# Mutating a nanobody against a putative fimbrial protein

This site poses a problem of mixed chemistry: valines and isoleucines lie among threonines and charged residues, mostly on strands and loops. A binder must cover the nonpolar surface without stranding the polar groups. The target is a putative mannose-resistant/Proteus-like fimbrial protein, and the binder is a nanobody. All structures and outcomes here are computed predictions, and none comes from an assay.

Target sequence: MSIISRMPLLTILALSFLPPPVLAYDVLVSVTGKLIGNTCTVSTDSKMQTVPLGNIATKQFGVSHGVSNIKTPFFINLEECGPTFTGVKIRFVGTPDGDAADLIKVDDGGATGVAVELLNKDEQPLALNRQTDVLGTPGAENVQMKFHARLAATGSPVSPGPVSAIATWVLEYQ

Starting nanobody: QVQLVESGGGLVQAGGSLRLSCAASGSLFDDNIVGWYRQAPGKQRELVAAILDDGGAAYADSVKGRFTLSRDNAKNTVYLQMNSLKPEDTAVYYCNVIDEEDYWGQGTQVTVSS

Co-folded model of the target and the binder:
């Protein structure tokens, strides 16, 4: 007589700590770049990146200028800069949001009323399509530039859904 | 004068494919990131894909897996292969270098019927 051995049903004591997903969230910021006046090499990992923003609850955007609590850092690394290096300026380039022109427009068909905000290393806003102040230390062989991305309310009503955006960047050597 | 000529658009049924071409005069594309943009009626022009001079490409999520960028630097030309087309892909498609705002071609109309 064969015994029917059944694995016990894995008791799904799914930990009740799972937050409800309200706003999808993997913001894909595909960042690509070009050097102008080329004295450095852009590191391979910096040329094309995905910057995930995680799952974000829509209640964080209850006001017209609400922002996500999640700020995802990303880096643009320059190598082999040589002794004549004096610094760079960067401009992030993309499609501006129709309601908030400093923010990167997210793809249609997902969440509404949100856009992607870029931040500098000090977590201060960087406007899309606007050149930064000079970054990097004169004479440095390598330069790591730190930025962040987060979701921000645009002023239109926020609705849940996936969020994705695309931006590029351009460097100008000093 | 800079000249950009988009071509390859047309009418296609949903699920179909089109290949767009973008030819530029002179050295416009040399060492530049080239983007494909689209503008649906009543909407702003938006970037949907970009290609580096070395061939690395990035895509908006709405087209990723369906669209493929390539470039032929010897011909100063970039291509957009569009597969599995949907009615929401209906737009005028433009190409340009990423940092350029003043020099646009006429675009090429893509219409996807259901």
């Amino acid at each position: 007589m064969s015994i029917i051995s059944r694995m016990p049903l894995l008791t799904i004591l799914a930990l009740s700590f799972l937050p409800p997903p309200v706003l999808a969230y993997d913001v894909l910021v595909s960042v690509t770049g070009k050097l102008i006046g080329n004295t450095c090499t852009v590191s391979t990992d910096s040329k094309m990146q995905t910057v995930p923003l995680g799952n974000i609850a829509t209640k964080q955007f209850g006001v017209s200028h609400g922002v996500s609590n999640i700020k995802t850092p990303f880096f643009i690394n320059l190598e082999e800069c040589g002794p004549t290096f004096t610094g760079v300026k960067i401009r992030f380039v993309g499609t501006p949001d129709g309601d908030a022109a400093d923010l990167i427009k997210v793809d249609d068909g997902g969440a509404t009323g949100v856009a992607v905000e870029l931040l500098n290393k000090d977590e201060q806003p960087l406007a899309l399509n606007r050149q930064t102040d000079v970054l990097g230390t004169p004479g440095a062989e390598n330069v790591q530039m730190k930025f962040h991305a987060r979701l921000a309310a645009t002023g239109s009503p926020v609705s849940p859904g996936p969020v994705s955006a695309i931006a590029t960047w351009v460097l100008e050597y000093q | 004068q800079v000249q950009l000529v988009e071509s390859g658009g047309g009418l296609v049924q949903a699920g179909g494919s089109l290949r767009l071409s973008c030819a530029a005069s002179g050295s416009l594309f040399d060492d530049n990131i080239v983007g494909w943009y689209r503008q649906a009626p009543g909407k702003q022009r938006e970037l949907v894909a970009a290609i580096l001079d070395d061939g690395g490409a990035a895509y908006a999520d709405s087209v990723k897996g369906r669209f493929t960028l390539s470039r032929d630097n010897a011909k100063n030309t970039v291509y957009l292969q569009m597969n599995s087309l949907k009615p929401e892909d209906t737009a005028v498609y433009y190409c340009n270098v990423i940092d350029e705002e003043d020099y646009w071609g006429q675009g090429t109309q893509v219409t996807v019927s259901s």

Numbering runs sequentially along each chain, without an antibody scheme. Each step is compared with the parent sequence, meaning the best design so far.

## Step 1: D31S and L52K

The predicted effect of D31S with L52K is unfavorable for binding. In the parent, binder Asp31 (CDR1) hydrogen-bonds to target Lys34 through a backbone contact, and Leu52 (CDR2) rests against target Thr32. The variant has no reliable pose. A charge may be unwelcome at 52, but the mutations are not separated.

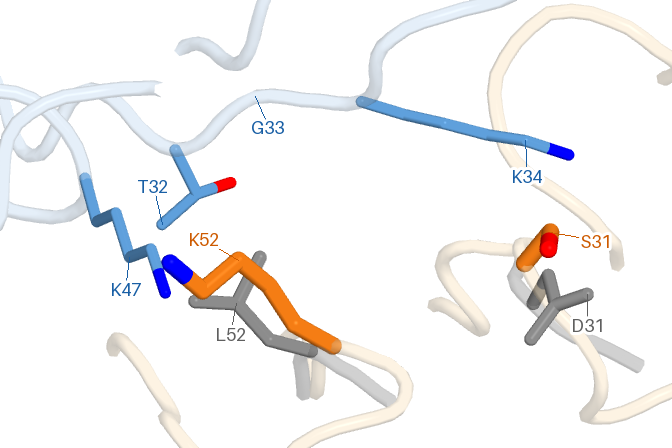
D31S and L52K, overlaid on the parent pose near Thr32, Lys34 and Lys47, with old side chains gray, new ones orange and target residues blue. The close-ups each come from a single predicted structure, whose polar contacts are dashed; the discussion ignores those that don't recur across predictions.

## Step 2: L52F

Computed against the parent sequence, L52F is negative for binding. Phenylalanine keeps the position nonpolar, yet no dependable pose emerges. The space beside target Thr32 may suit leucine's shape better than a rigid ring.

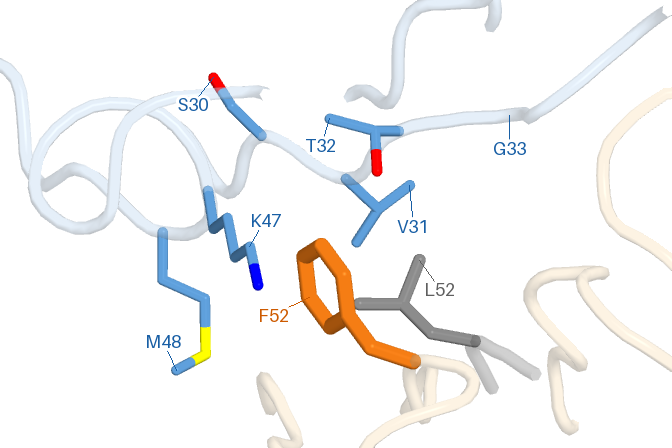
L52F near target Val31, Thr32, Lys47 and Met48.

## Step 3: G56Y and I98L

With G56Y and I98L, predicted affinity is diminished. Binder Gly56 (CDR2) only grazes target Met48, while Ile98 (CDR3) lies against target Val93 and Thr168. The variant's placement is uncertain, and either added bulk or altered branching could be responsible.

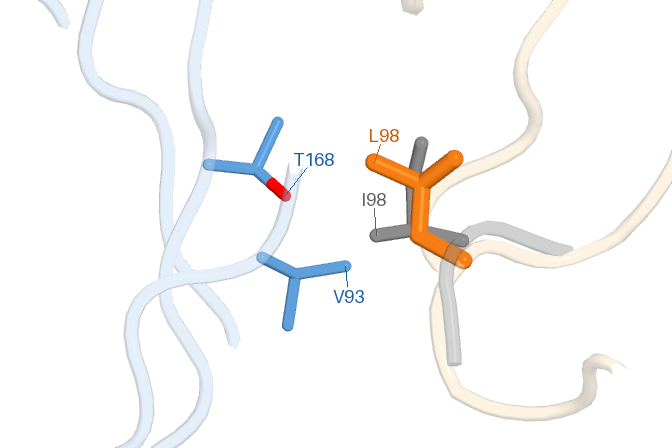
I98L, overlaid on the parent pose beside target Val93 and Thr168.

## Step 4: D31N and L52G

For D31N with L52G, modelled binding worsens. Asparagine removes a charge near target Lys34, and glycine removes the side chain that meets target Thr32. Again, no pose can be trusted.

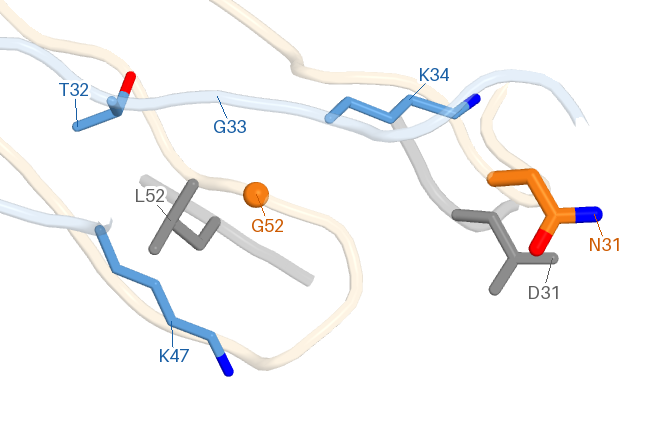
D31N and L52G near target Thr32, Lys34 and Lys47.

## Step 5: D31N and D99S

If D31N and D99S are introduced, the target is predicted to find an essentially unchanged partner. Binder Asn31 only brushes target Lys34. Position 99 (CDR3) trades its salt bridge with target Arg91 for contact with Val170, while binder Leu52 gains target Lys47 and Met48. The tolerance of D31N here points toward L52G as the problem in step 4. Neither mutation is kept.

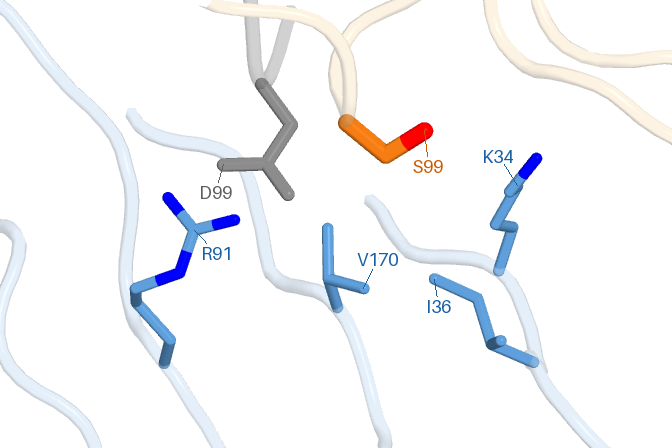
D99S near target Ile36, Arg91 and Val170.

## Step 6: G56Y

On the matter of G56Y alone, predicted binding suffers. Replacing the glycine beside target Met48 is enough to leave the pose unresolved. Tyrosine may crowd this spot or restrict the CDR2 backbone.

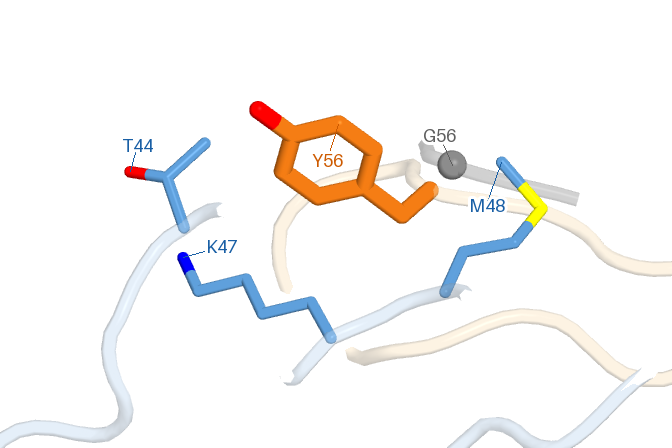
G56Y near target Thr44, Lys47 and Met48.

## Step 7: I33L and I98L

The computed effect of I33L with I98L is unfavorable. Binder Ile33 (CDR1) lies along target Thr32, Gly33 and Lys34, and Ile98 covers target Val93 and Thr168. Moving both side-chain branches preserves size but gives no credible pose, so the cause is unclear.

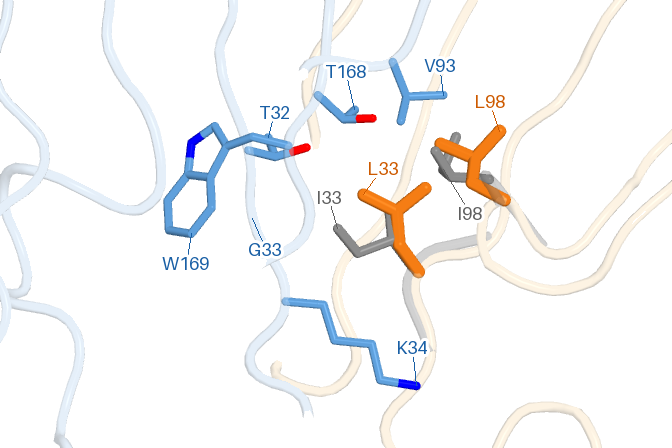
I33L and I98L, overlaid on the parent pose near target Thr32, Lys34, Val93 and Thr168.

## Step 8: I33F

Computed against the parent sequence, I33F is strongly positive for binding. The ring leaves isoleucine's partners and settles on target Thr168 and Val170. Binder Gln44, Leu47 and Leu52 gain contact with target Pro96, Ala167 and Met48, respectively.

Salt bridges from binder Asp54 to target Lys47 and from binder Asp99 to target Arg91 disappear. Better nonpolar packing appears to outweigh them, perhaps because exposed charges are already well solvated. This variant becomes the parent sequence.

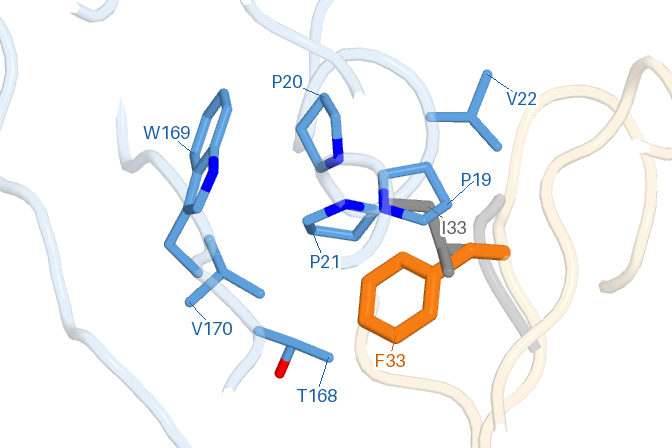
I33F near target Thr168, Trp169 and Val170, with the old binder overlaid on the new pose.

## Step 9: F33L and E100P

With F33L and E100P, predicted affinity improves. Binder Leu33 keeps target Thr168 and exchanges Val170 for Val31. In CDR3, Glu100 has no steady partner, whereas Pro100 meets target Ile36. Proline offers a nonpolar ring and may stiffen the loop, although neither mutation can be credited alone. Leu33, also present in step 7, is evidently workable in this setting. Both mutations enter the parent sequence.

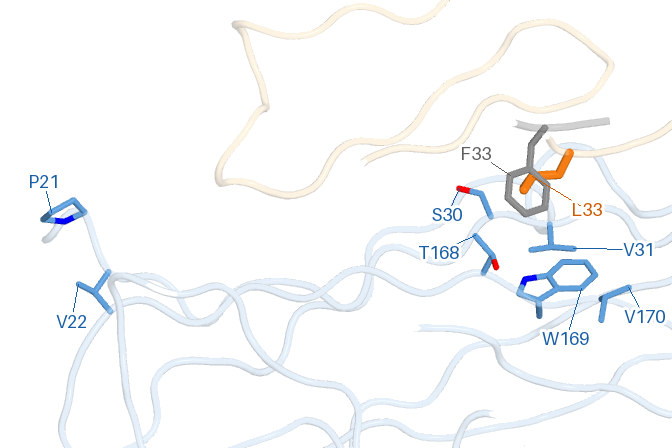
F33L near target Val31, Thr168 and Val170.

## Step 10: I98V and D102E

For I98V with D102E, modelled binding worsens. The shorter binder Val98 keeps target Val170 but loses Val93. Glu102 (CDR3) retains aspartate's charge but not its salt bridge to target Arg91, and the pose shifts. Side-chain length may matter at either position. The parent stays.

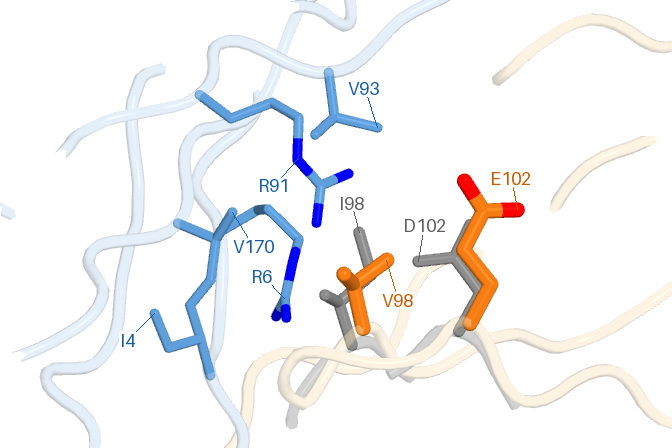
I98V and D102E near target Arg91, Val93 and Val170.

## Step 11: D31Q and D54V

If D31Q and D54V are introduced, the target is predicted to find a much looser partner. Binder position 31 still skims target Lys34, and Val54 (CDR2) loses a faint contact with target Lys47. Binder Asp61 loses its hydrogen bond to target Ser164. These small changes hardly explain the drop, though removing negative charges near lysines may contribute.

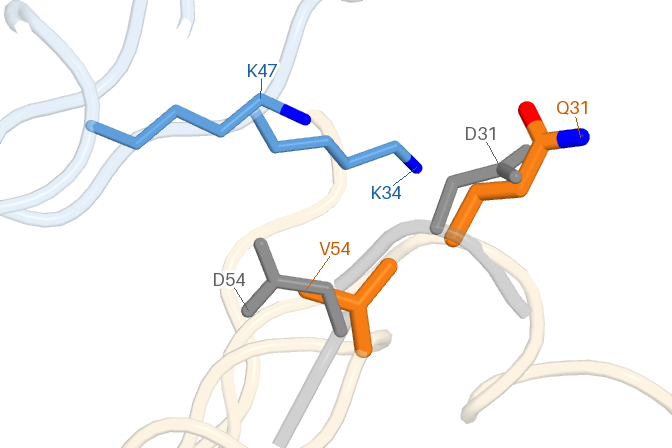
D31Q and D54V near target Lys34 and Lys47.

## Step 12: N32E

On the matter of N32E, predicted binding suffers greatly. Binder Asn32 (CDR1) sits against target Lys34, but glutamate scarcely reaches it despite the complementary charge. Binder Leu47 loses target Ala167, and Ile98 trades target Val93 and Val170 for Thr168. Salt bridges form from binder Lys43 to target Asp108 and from binder Asp99 to target Arg91, but apparently cannot repay the lost packing.

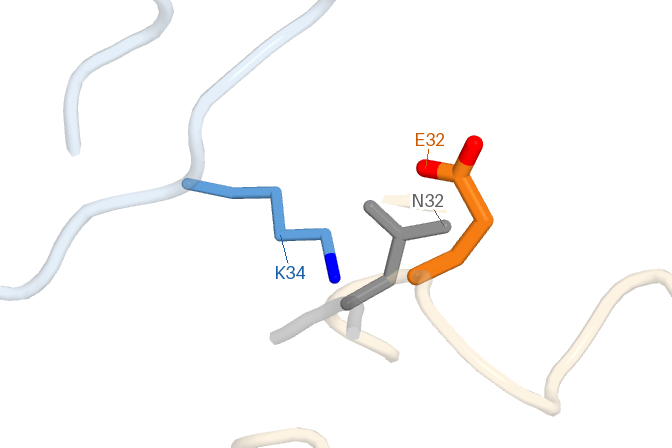
N32E beside target Lys34.

## Step 13: D102P

The predicted effect of D102P is unfavorable. Proline cannot keep the salt bridge to target Arg91 and finds no steady partner. Binder Pro100 gains a backbone hydrogen bond to Arg91 but leaves target Ile36, suggesting that Asp102 also helps position CDR3.

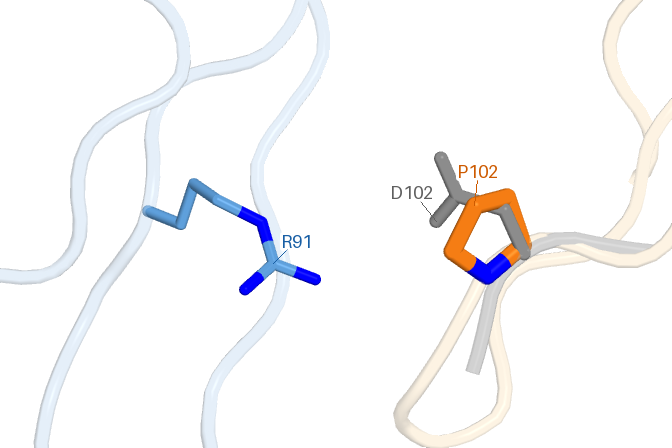
D102P beside target Arg91.

## Step 14: N32S and D102P

Computed against the parent sequence, N32S with D102P is strongly negative. Binder Ser32 loses target Lys34, and Pro102 again loses target Arg91. The drop exceeds that of D102P alone, implying a further cost from serine. With both a longer and a shorter replacement faring poorly, asparagine's fit seems important.

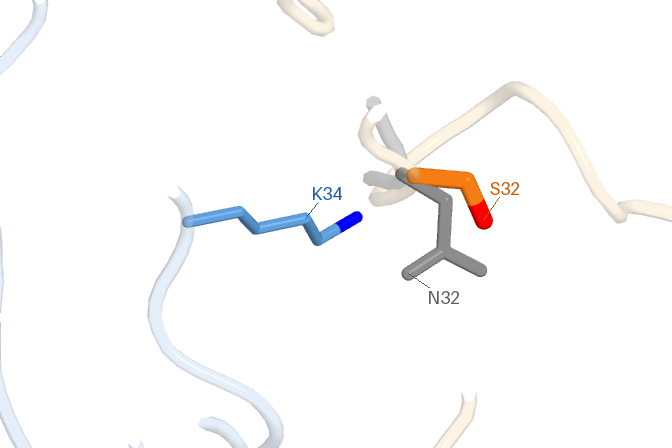
N32S beside target Lys34.

## Step 15: G56Y

With G56Y on the current parent, predicted affinity is diminished. Binder Tyr56 reaches target Lys47, and binder Lys43 pairs with target Asp108. However, binder Leu52 loses target Met48 and Pro100 loses target Ile36. As in step 6, the ring seems to disturb the wider fit.

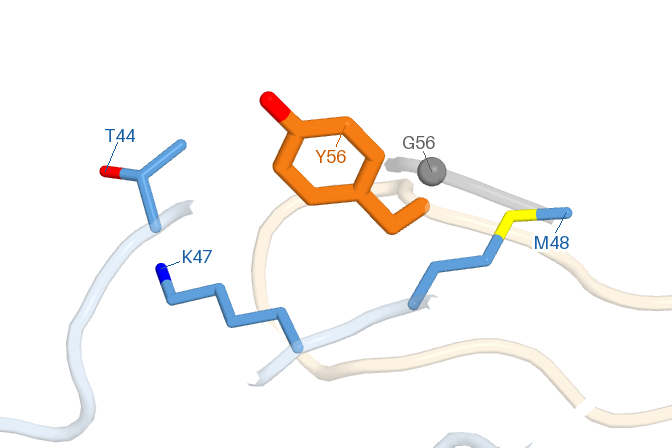
G56Y near target Thr44, Lys47 and Met48.

## Step 16: D54W

For D54W, modelled binding worsens sharply. Tryptophan lies against target Lys47, which aspartate only grazes, so contacts alone do not explain the result. Both this mutation and D54V remove a negative charge near that lysine, which may matter even without a salt bridge.

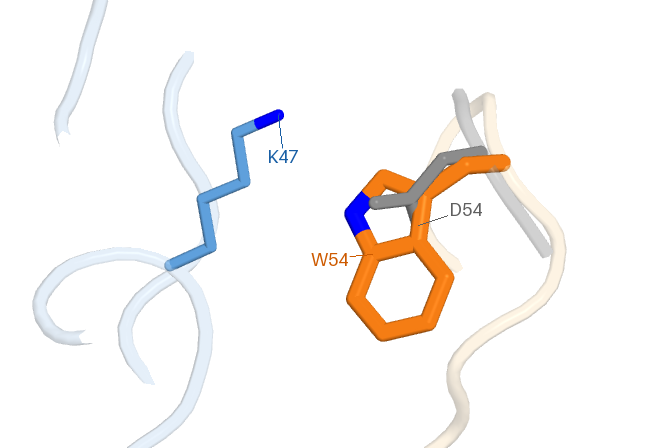
D54W beside target Lys47.

## What this target wants from a binder

The best design comes from step 9 and differs from the start by I33L and E100P. Its predicted binding is far better than the start's, and its interface is modelled with confidence.

Final nanobody: QVQLVESGGGLVQAGGSLRLSCAASGSLFDDNLVGWYRQAPGKQRELVAAILDDGGAAYADSVKGRFTLSRDNAKNTVYLQMNSLKPEDTAVYYCNVIDPEDYWGQGTQVTVSS

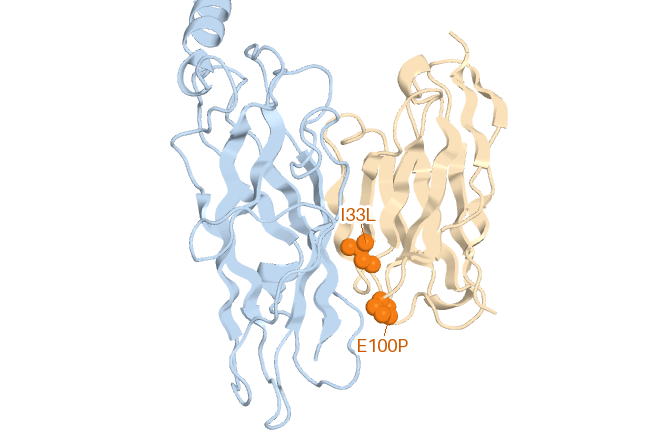
The final complex, with the target pale blue, the binder pale orange and side chains that differ from the start as orange spheres.

The predictions favor well-fitted nonpolar side chains across the CDRs. Binder Leu33 covers target Val31 and Thr168, and Leu52 meets Val31, Lys47 and Met48. Binder Ile98 covers target Val93 and Val170, and Pro100 meets Ile36. Phenylalanine at 33 also outperforms the starting isoleucine.

Among polar positions, they favor binder Asn32 against target Lys34, Asp102 paired with target Arg91, and Asp54 near target Lys47. The framework also carries contacts, although no step mutates it. Binder Gln44, Glu46 and Leu47 meet target Thr95, with Leu47 also covering Ile166 and Ala167. Binder Asp61 hydrogen-bonds to target Asp107 and Ser164.

The predictions disfavor aromatic rings at binder positions 52, 54 and 56, glutamate or serine at 32, and proline at 102. They also argue against adding salt bridges at the expense of nonpolar packing.